Researcher: The target is alpha-D-glucose-1-phosphate phosphatase YihX from Actinomycetes.

Target sequence: MTNWIVFDYGEVLSLRTAAVPKLAAAMGVSPETFEPVYWSVRDPYDRGCPDLEYWTSIGDQVGAKVDDALSAELTALDVAGWGQLAPGSLDLLQSLSDAGASLALLSNAPSAFGVWVREQEWAKLFKHTLFSGDVKVAKPDAEIFQLLLDKLGAAPEECLFFDDRQVNIDGARAVGIRAHLWDGAEAARAALA

Starting minibinder sequence: MSRFKEGGPEAERSFERQLRKALRFFLLQVEEYEGTPEAEEVIDFFYKKFVREAEELIDRFFV

Modeller: All structures and binding effects here are predictions, not experimental findings.

Researcher: The first mutant has F to Y at position 45 and D to A at position 59. In the binder's second helix, F45 rests against target V20, P21, P31 and E32, while D59 has no lasting contact. Is it worth synthesizing for tighter binding?

Modeller: Yes, likely worth it. Predicted binding improves, so this becomes the baseline. Y45 keeps the packing against target V20, P21 and P31 and adds a hydrogen bond to E35. The hydroxyl probably helps, since A59 makes no steady contact, though neither mutation is isolated.

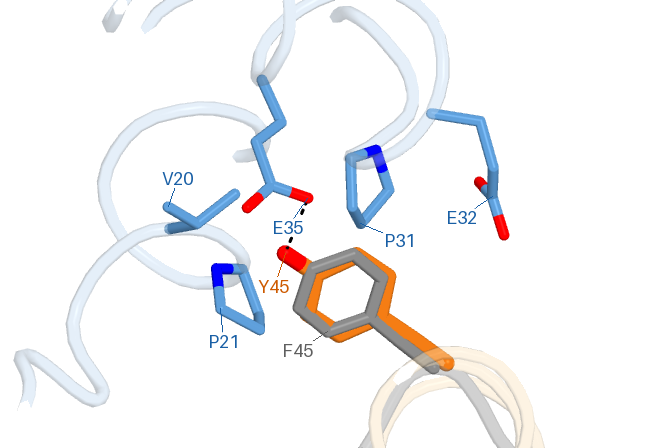
F to Y at position 45 near target V20, P21, P31, E32 and E35, with the old side chain gray, the new one orange and target residues blue. These views use one predicted model apiece and draw its polar contacts as dashes; the text follows the consensus of the predictions, so the two can differ.

Researcher: Next come Y to A at position 45 and K to Y at position 49. Y45 has those contacts, and K49 forms a salt bridge with target E35. True or false: these would favor binding over the baseline.

Modeller: False; they are predicted to disfavor it strongly. No reliable bound structure emerges. Removing both the ring at 45 and the charge at 49 plausibly costs too much.

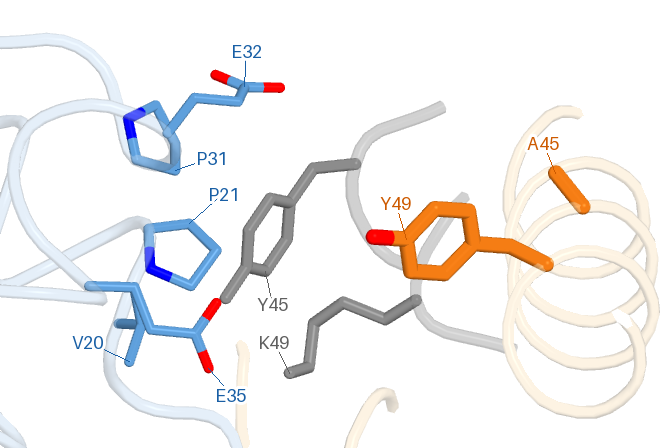
Y to A at position 45 and K to Y at position 49, overlaid on the baseline pose near target V20, P21, P31 and E35.

Researcher: Is Y to F at position 45, with R to Y at position 60, likely to be harmful? Y45 hydrogen-bonds to target E35, and R60 has no regular partner.

Modeller: Yes, likely harmful. F45 still packs into the same patch but cannot make that hydrogen bond, and binder D44 sits near the similarly charged target E32. This suggests tyrosine suits the site better than phenylalanine, although position 60 also changes.

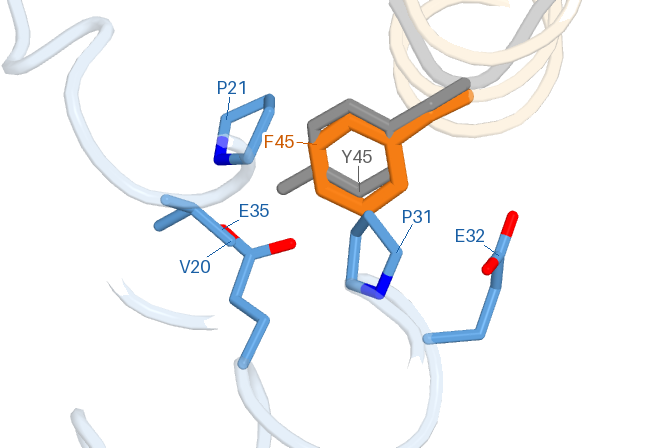
Y to F at position 45 near target V20, P21, P31, E32 and E35.

Researcher: In the first helix, take K to R at position 21 and Q to M at position 29. K21 hydrogen-bonds to the backbone of target E11, and Q29 grazes target A18. Is this worth making?

Modeller: No, it probably binds far worse, and its placement is uncertain. Arginine's broader tip may fit the backbone site poorly, but the methionine could also be responsible.

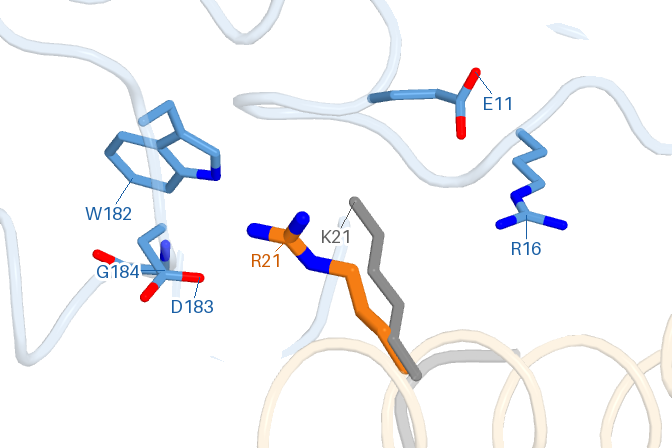
K to R at position 21 near target E11, R16 and D183.

Researcher: Consider Y to Q at position 33 and E to N at position 53. Y33 brushes target K22, while E53 forms a salt bridge with target R16. True or false: this pair would help binding.

Modeller: False; predicted binding is much weaker, with no dependable pose. Neutral asparagine cannot replace the charge pairing with target R16, which may explain part of the loss.

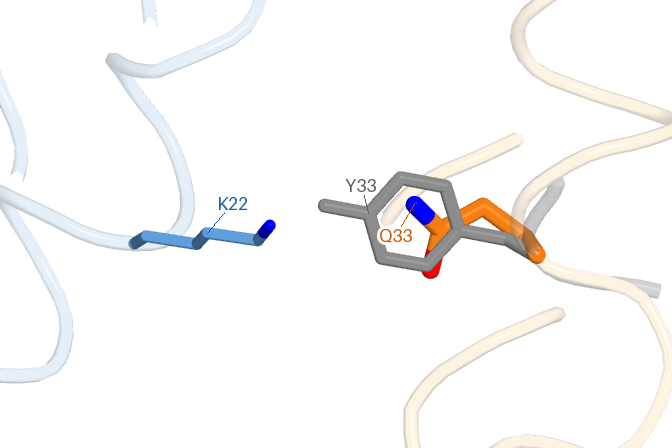
Y to Q at position 33, overlaid on the baseline pose beside target K22.

Researcher: Would F to L at position 46 and K to N at position 49 do harm? F46 lies against target A18 and P21, and K49 pairs with target E35.

Modeller: Yes, likely a great deal. The bound arrangement is unresolved, so I can only infer that losing an aromatic face and a salt bridge weakens the second helix's hold.

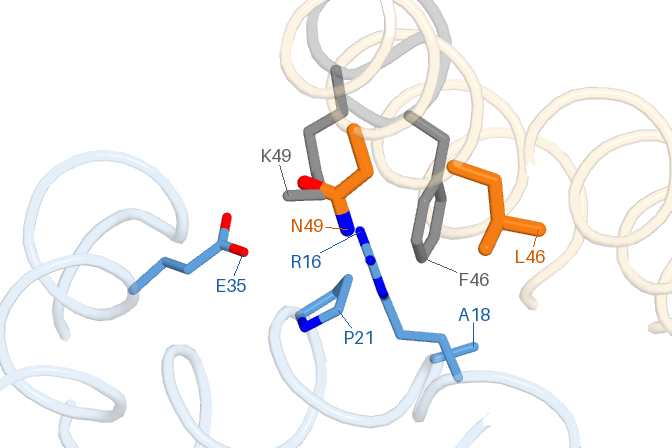
F to L at position 46 and K to N at position 49 near target R16, A18, P21 and E35.

Researcher: Another mutant combines S to L at position 2, E to L at position 32 and A to V at position 54. Of these, only binder E32 has a steady partner, through a salt bridge to target K22. Is it worth synthesizing?

Modeller: No, it probably binds worse. None of the new side chains holds a contact. Binder K21 gains a salt bridge to target E11 and binder L28 meets target L15, but binder R17 loses its hydrogen bond to the target D183 backbone, and binder K49 nears the positive target R16. The lost polar contacts and added repulsion may outweigh the gains.

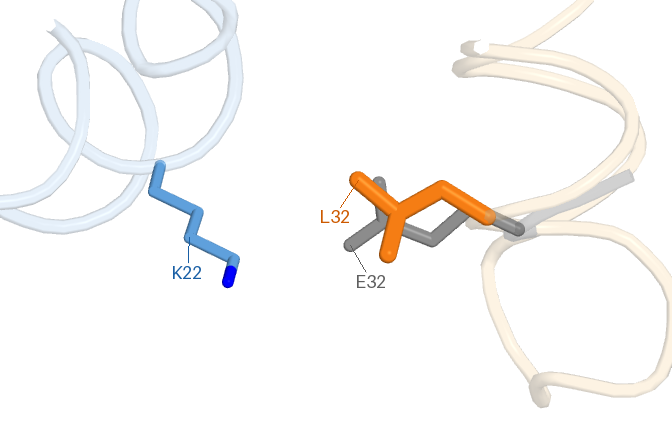
E to L at binder position 32 beside target K22.

Researcher: Now take V to M at position 42 and F to T at position 46. Both old residues touch target P21, and F46 also reaches target A18. True or false: these would favor binding.

Modeller: False; a large loss is predicted, and the binder cannot be placed reliably. A long, flexible methionine and a small, polar threonine probably cover the proline poorly.

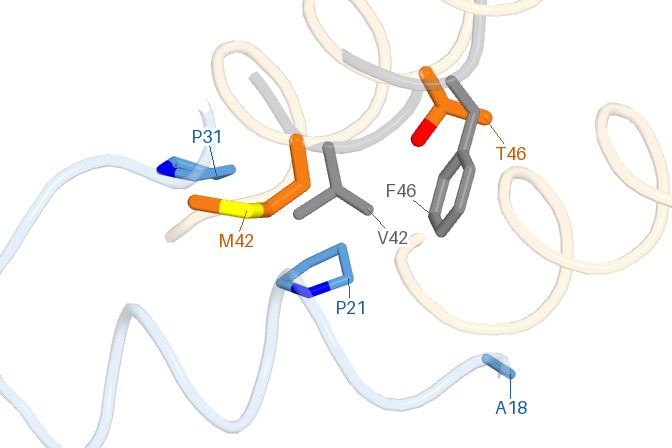
V to M at position 42 and F to T at position 46 near target A18, P21 and P31.

Researcher: Are A to Q at position 22 and V to I at position 42 likely to hurt? A22 just reaches target R16, and V42 sits against target P21.

Modeller: Yes, likely harmful. I42 still meets target P21, while Q22 has no stable contact. Binder L28 and Y33 gain packing, but binder R17 again loses its backbone hydrogen bond and binder K49 approaches target R16. The extra bulk may shift how the helices sit.

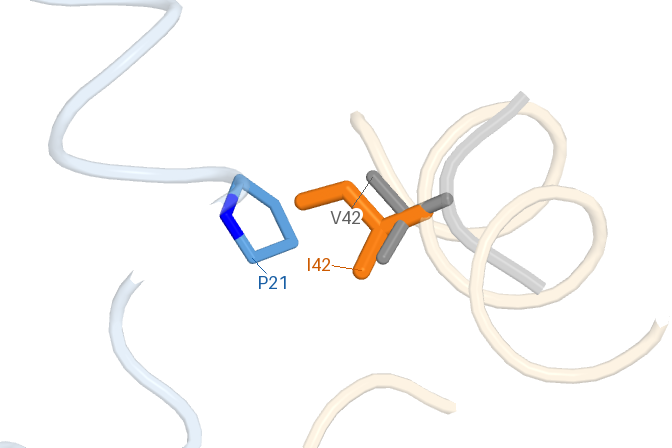
V to I at position 42 beside target P21.

Researcher: What about R to W at position 24, F to T at position 25 and E to Y at position 53? R24 skims target P87, F25 covers target R16, T17 and A18, and E53 pairs with target R16. Is that worth making?

Modeller: No, it is expected to bind far worse, and there is no trustworthy pose. Target R16 would lose both an aromatic neighbor and an opposite charge, a plausible cause.

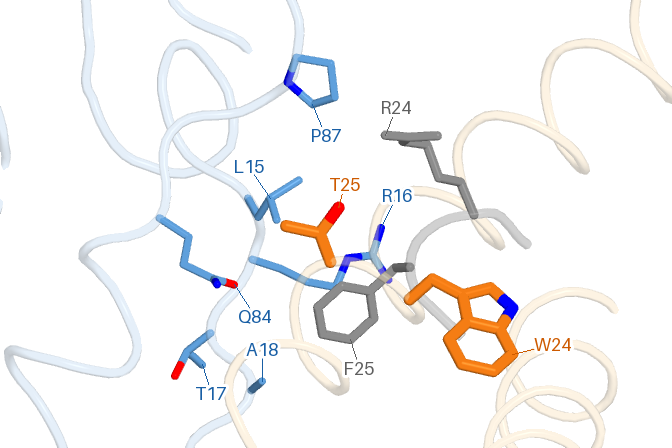
F to T at position 25 and R to W at position 24, overlaid on the baseline pose near target R16, T17, A18 and P87.

Researcher: Next are Y to W at position 45 and F to Y at position 46. Y45 contacts target V20, P21, P31 and E35, and F46 contacts target A18 and P21. True or false: these would favor binding.

Modeller: True, by a large predicted margin, and this becomes the baseline. W45 gives up the hydrogen bond but spreads across target V20, P21, P31, E32 and E35. Y46 keeps only target P21, and binder K21 gains a salt bridge to target E11. Tryptophan's wider ring probably covers the prolines and the glutamates' carbon chains better, though either mutation may contribute.

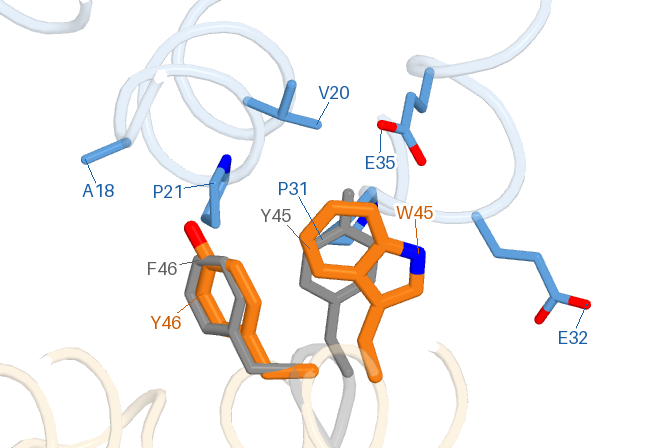
Y to W at position 45 and F to Y at position 46 near target A18, V20, P21, P31, E32 and E35.

Researcher: Is S to V at position 14, with F to L at position 25, likely to be harmful? S14 lightly touches target D183, and F25 rests on target R16 and A18.

Modeller: Yes, likely very harmful, with no clear binding mode. Leucine may not reproduce the flat ring's fit against this target loop, and valine removes a hydroxyl near target D183.

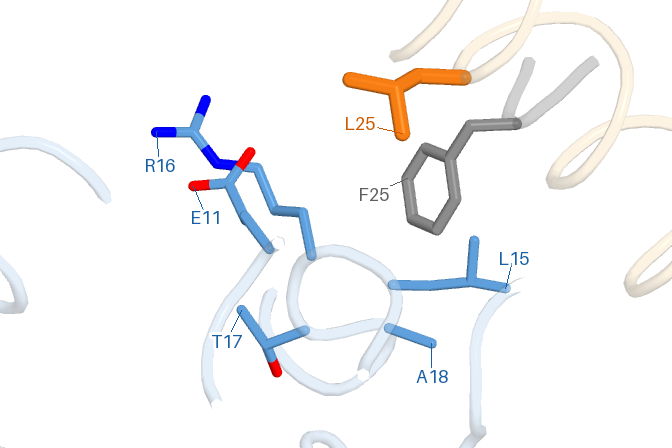
F to L at position 25 near target L15, R16, T17 and A18.

Researcher: Take E to D at position 41 and Y to F at position 46. E41 grazes target S30 and P31, and Y46 lies on target P21. Is this worth synthesizing?

Modeller: No, it probably binds far worse, and no convincing complex emerges. The contacts do not explain so large a loss, especially as earlier baselines dock with F46.

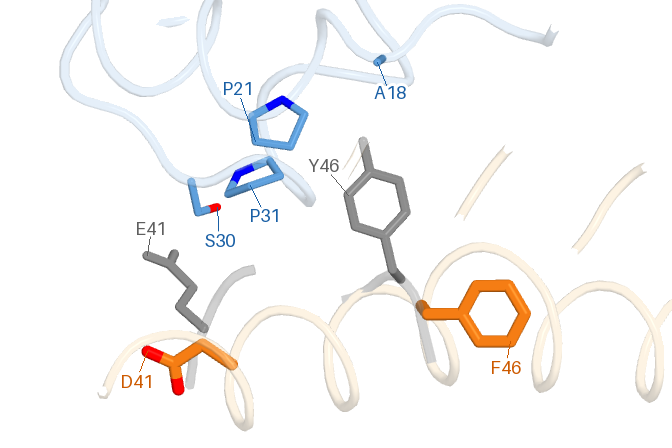
Y to F at position 46 and E to D at position 41, overlaid on the baseline pose near target A18, P21, S30 and P31.

Researcher: Consider K to W at position 49, E to D at position 53 and A to D at position 59. K49 and E53 form salt bridges with target E35 and R16 respectively, while A59 has no steady partner. True or false: these would help binding.

Modeller: True; predicted binding improves, and all three enter the baseline. W49 lies against target R16 and V20, D53 keeps the salt bridge, and D59 has no lasting contact. Binder R52 now pairs with target E35, although binder K21 loses its salt bridge. The gain may come from adding packing while target R16 and E35 both keep charged partners.

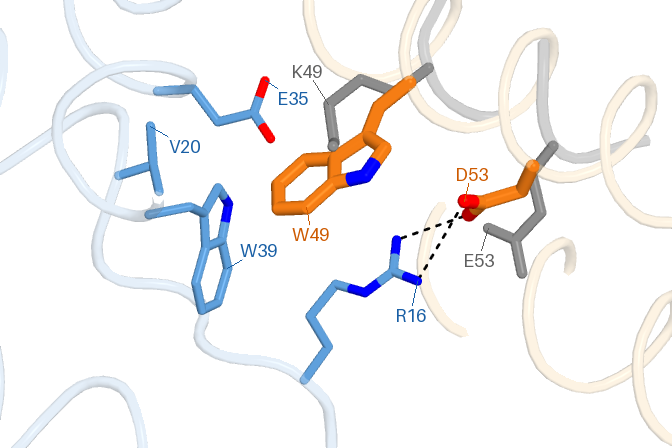
K to W at position 49 and E to D at position 53 near target R16, V20, E35 and W39.

Researcher: Would Y to F at position 46 and W to Y at position 49 be harmful? Y46 touches target P21, and W49 touches target R16 and V20.

Modeller: Yes, the predicted harm is large. F46 keeps target P21, and both it and binder F25 regain target A18, but Y49 retains only target R16. The smaller ring's loss of target V20 may matter. So may the hydroxyl at 46, since both mutants that remove it fare badly, though no contact shows why.

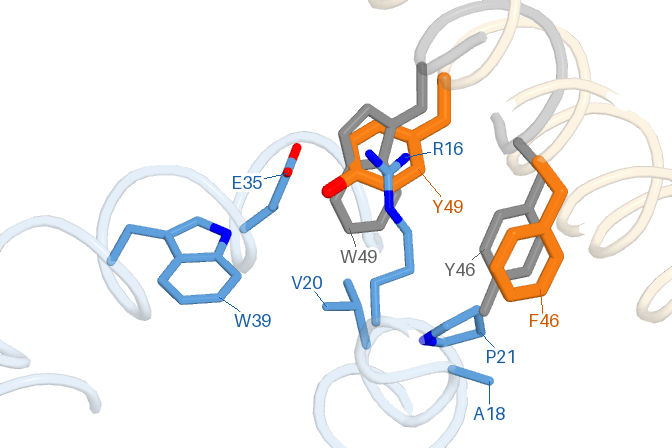
W to Y at position 49 and Y to F at position 46 near target R16, A18, V20 and P21.

Researcher: Which design ranks best overall?

Modeller: The one that differs from the start by W45, Y46, W49 and D53. It is predicted to bind far better than the starting binder.

Its sequence: MSRFKEGGPEAERSFERQLRKALRFFLLQVEEYEGTPEAEEVIDWYYKWFVRDAEELIDRFFV

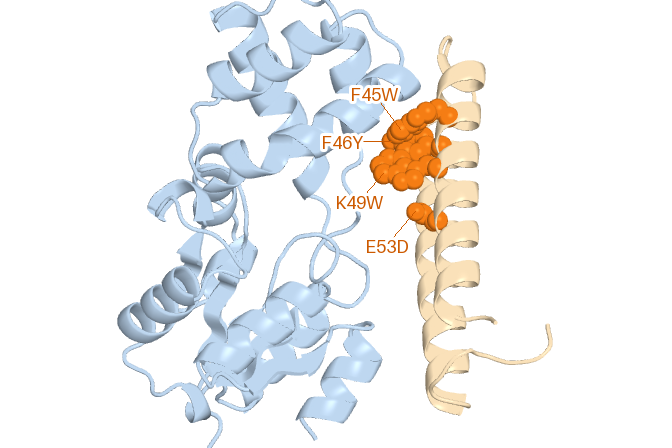
The final complex, with the target pale blue, the binder pale orange and side chains that differ from the start as orange spheres.

Researcher: What does this target want from a binder?

Modeller: The predictions favor broad aromatic side chains on the second helix: W45 over target V20, P21 and P31, Y46 on target P21, and W49 against target R16 and V20, with a compact V42 alongside. They also favor complementary charges, with binder R52 facing target E35 and an acid at binder 53 facing target R16.

On the first helix, the favored design keeps aromatic F25 against target R16 and T17, K21 at the target E11 backbone, and polar S14 and positive R17 at target D183.

Predicted binding falls in mutants that shrink those rings, enlarge position 42 or remove the acids at binder 32 or 53, so those are changes to avoid. Because every mutant combines mutations, each position's share remains an inference.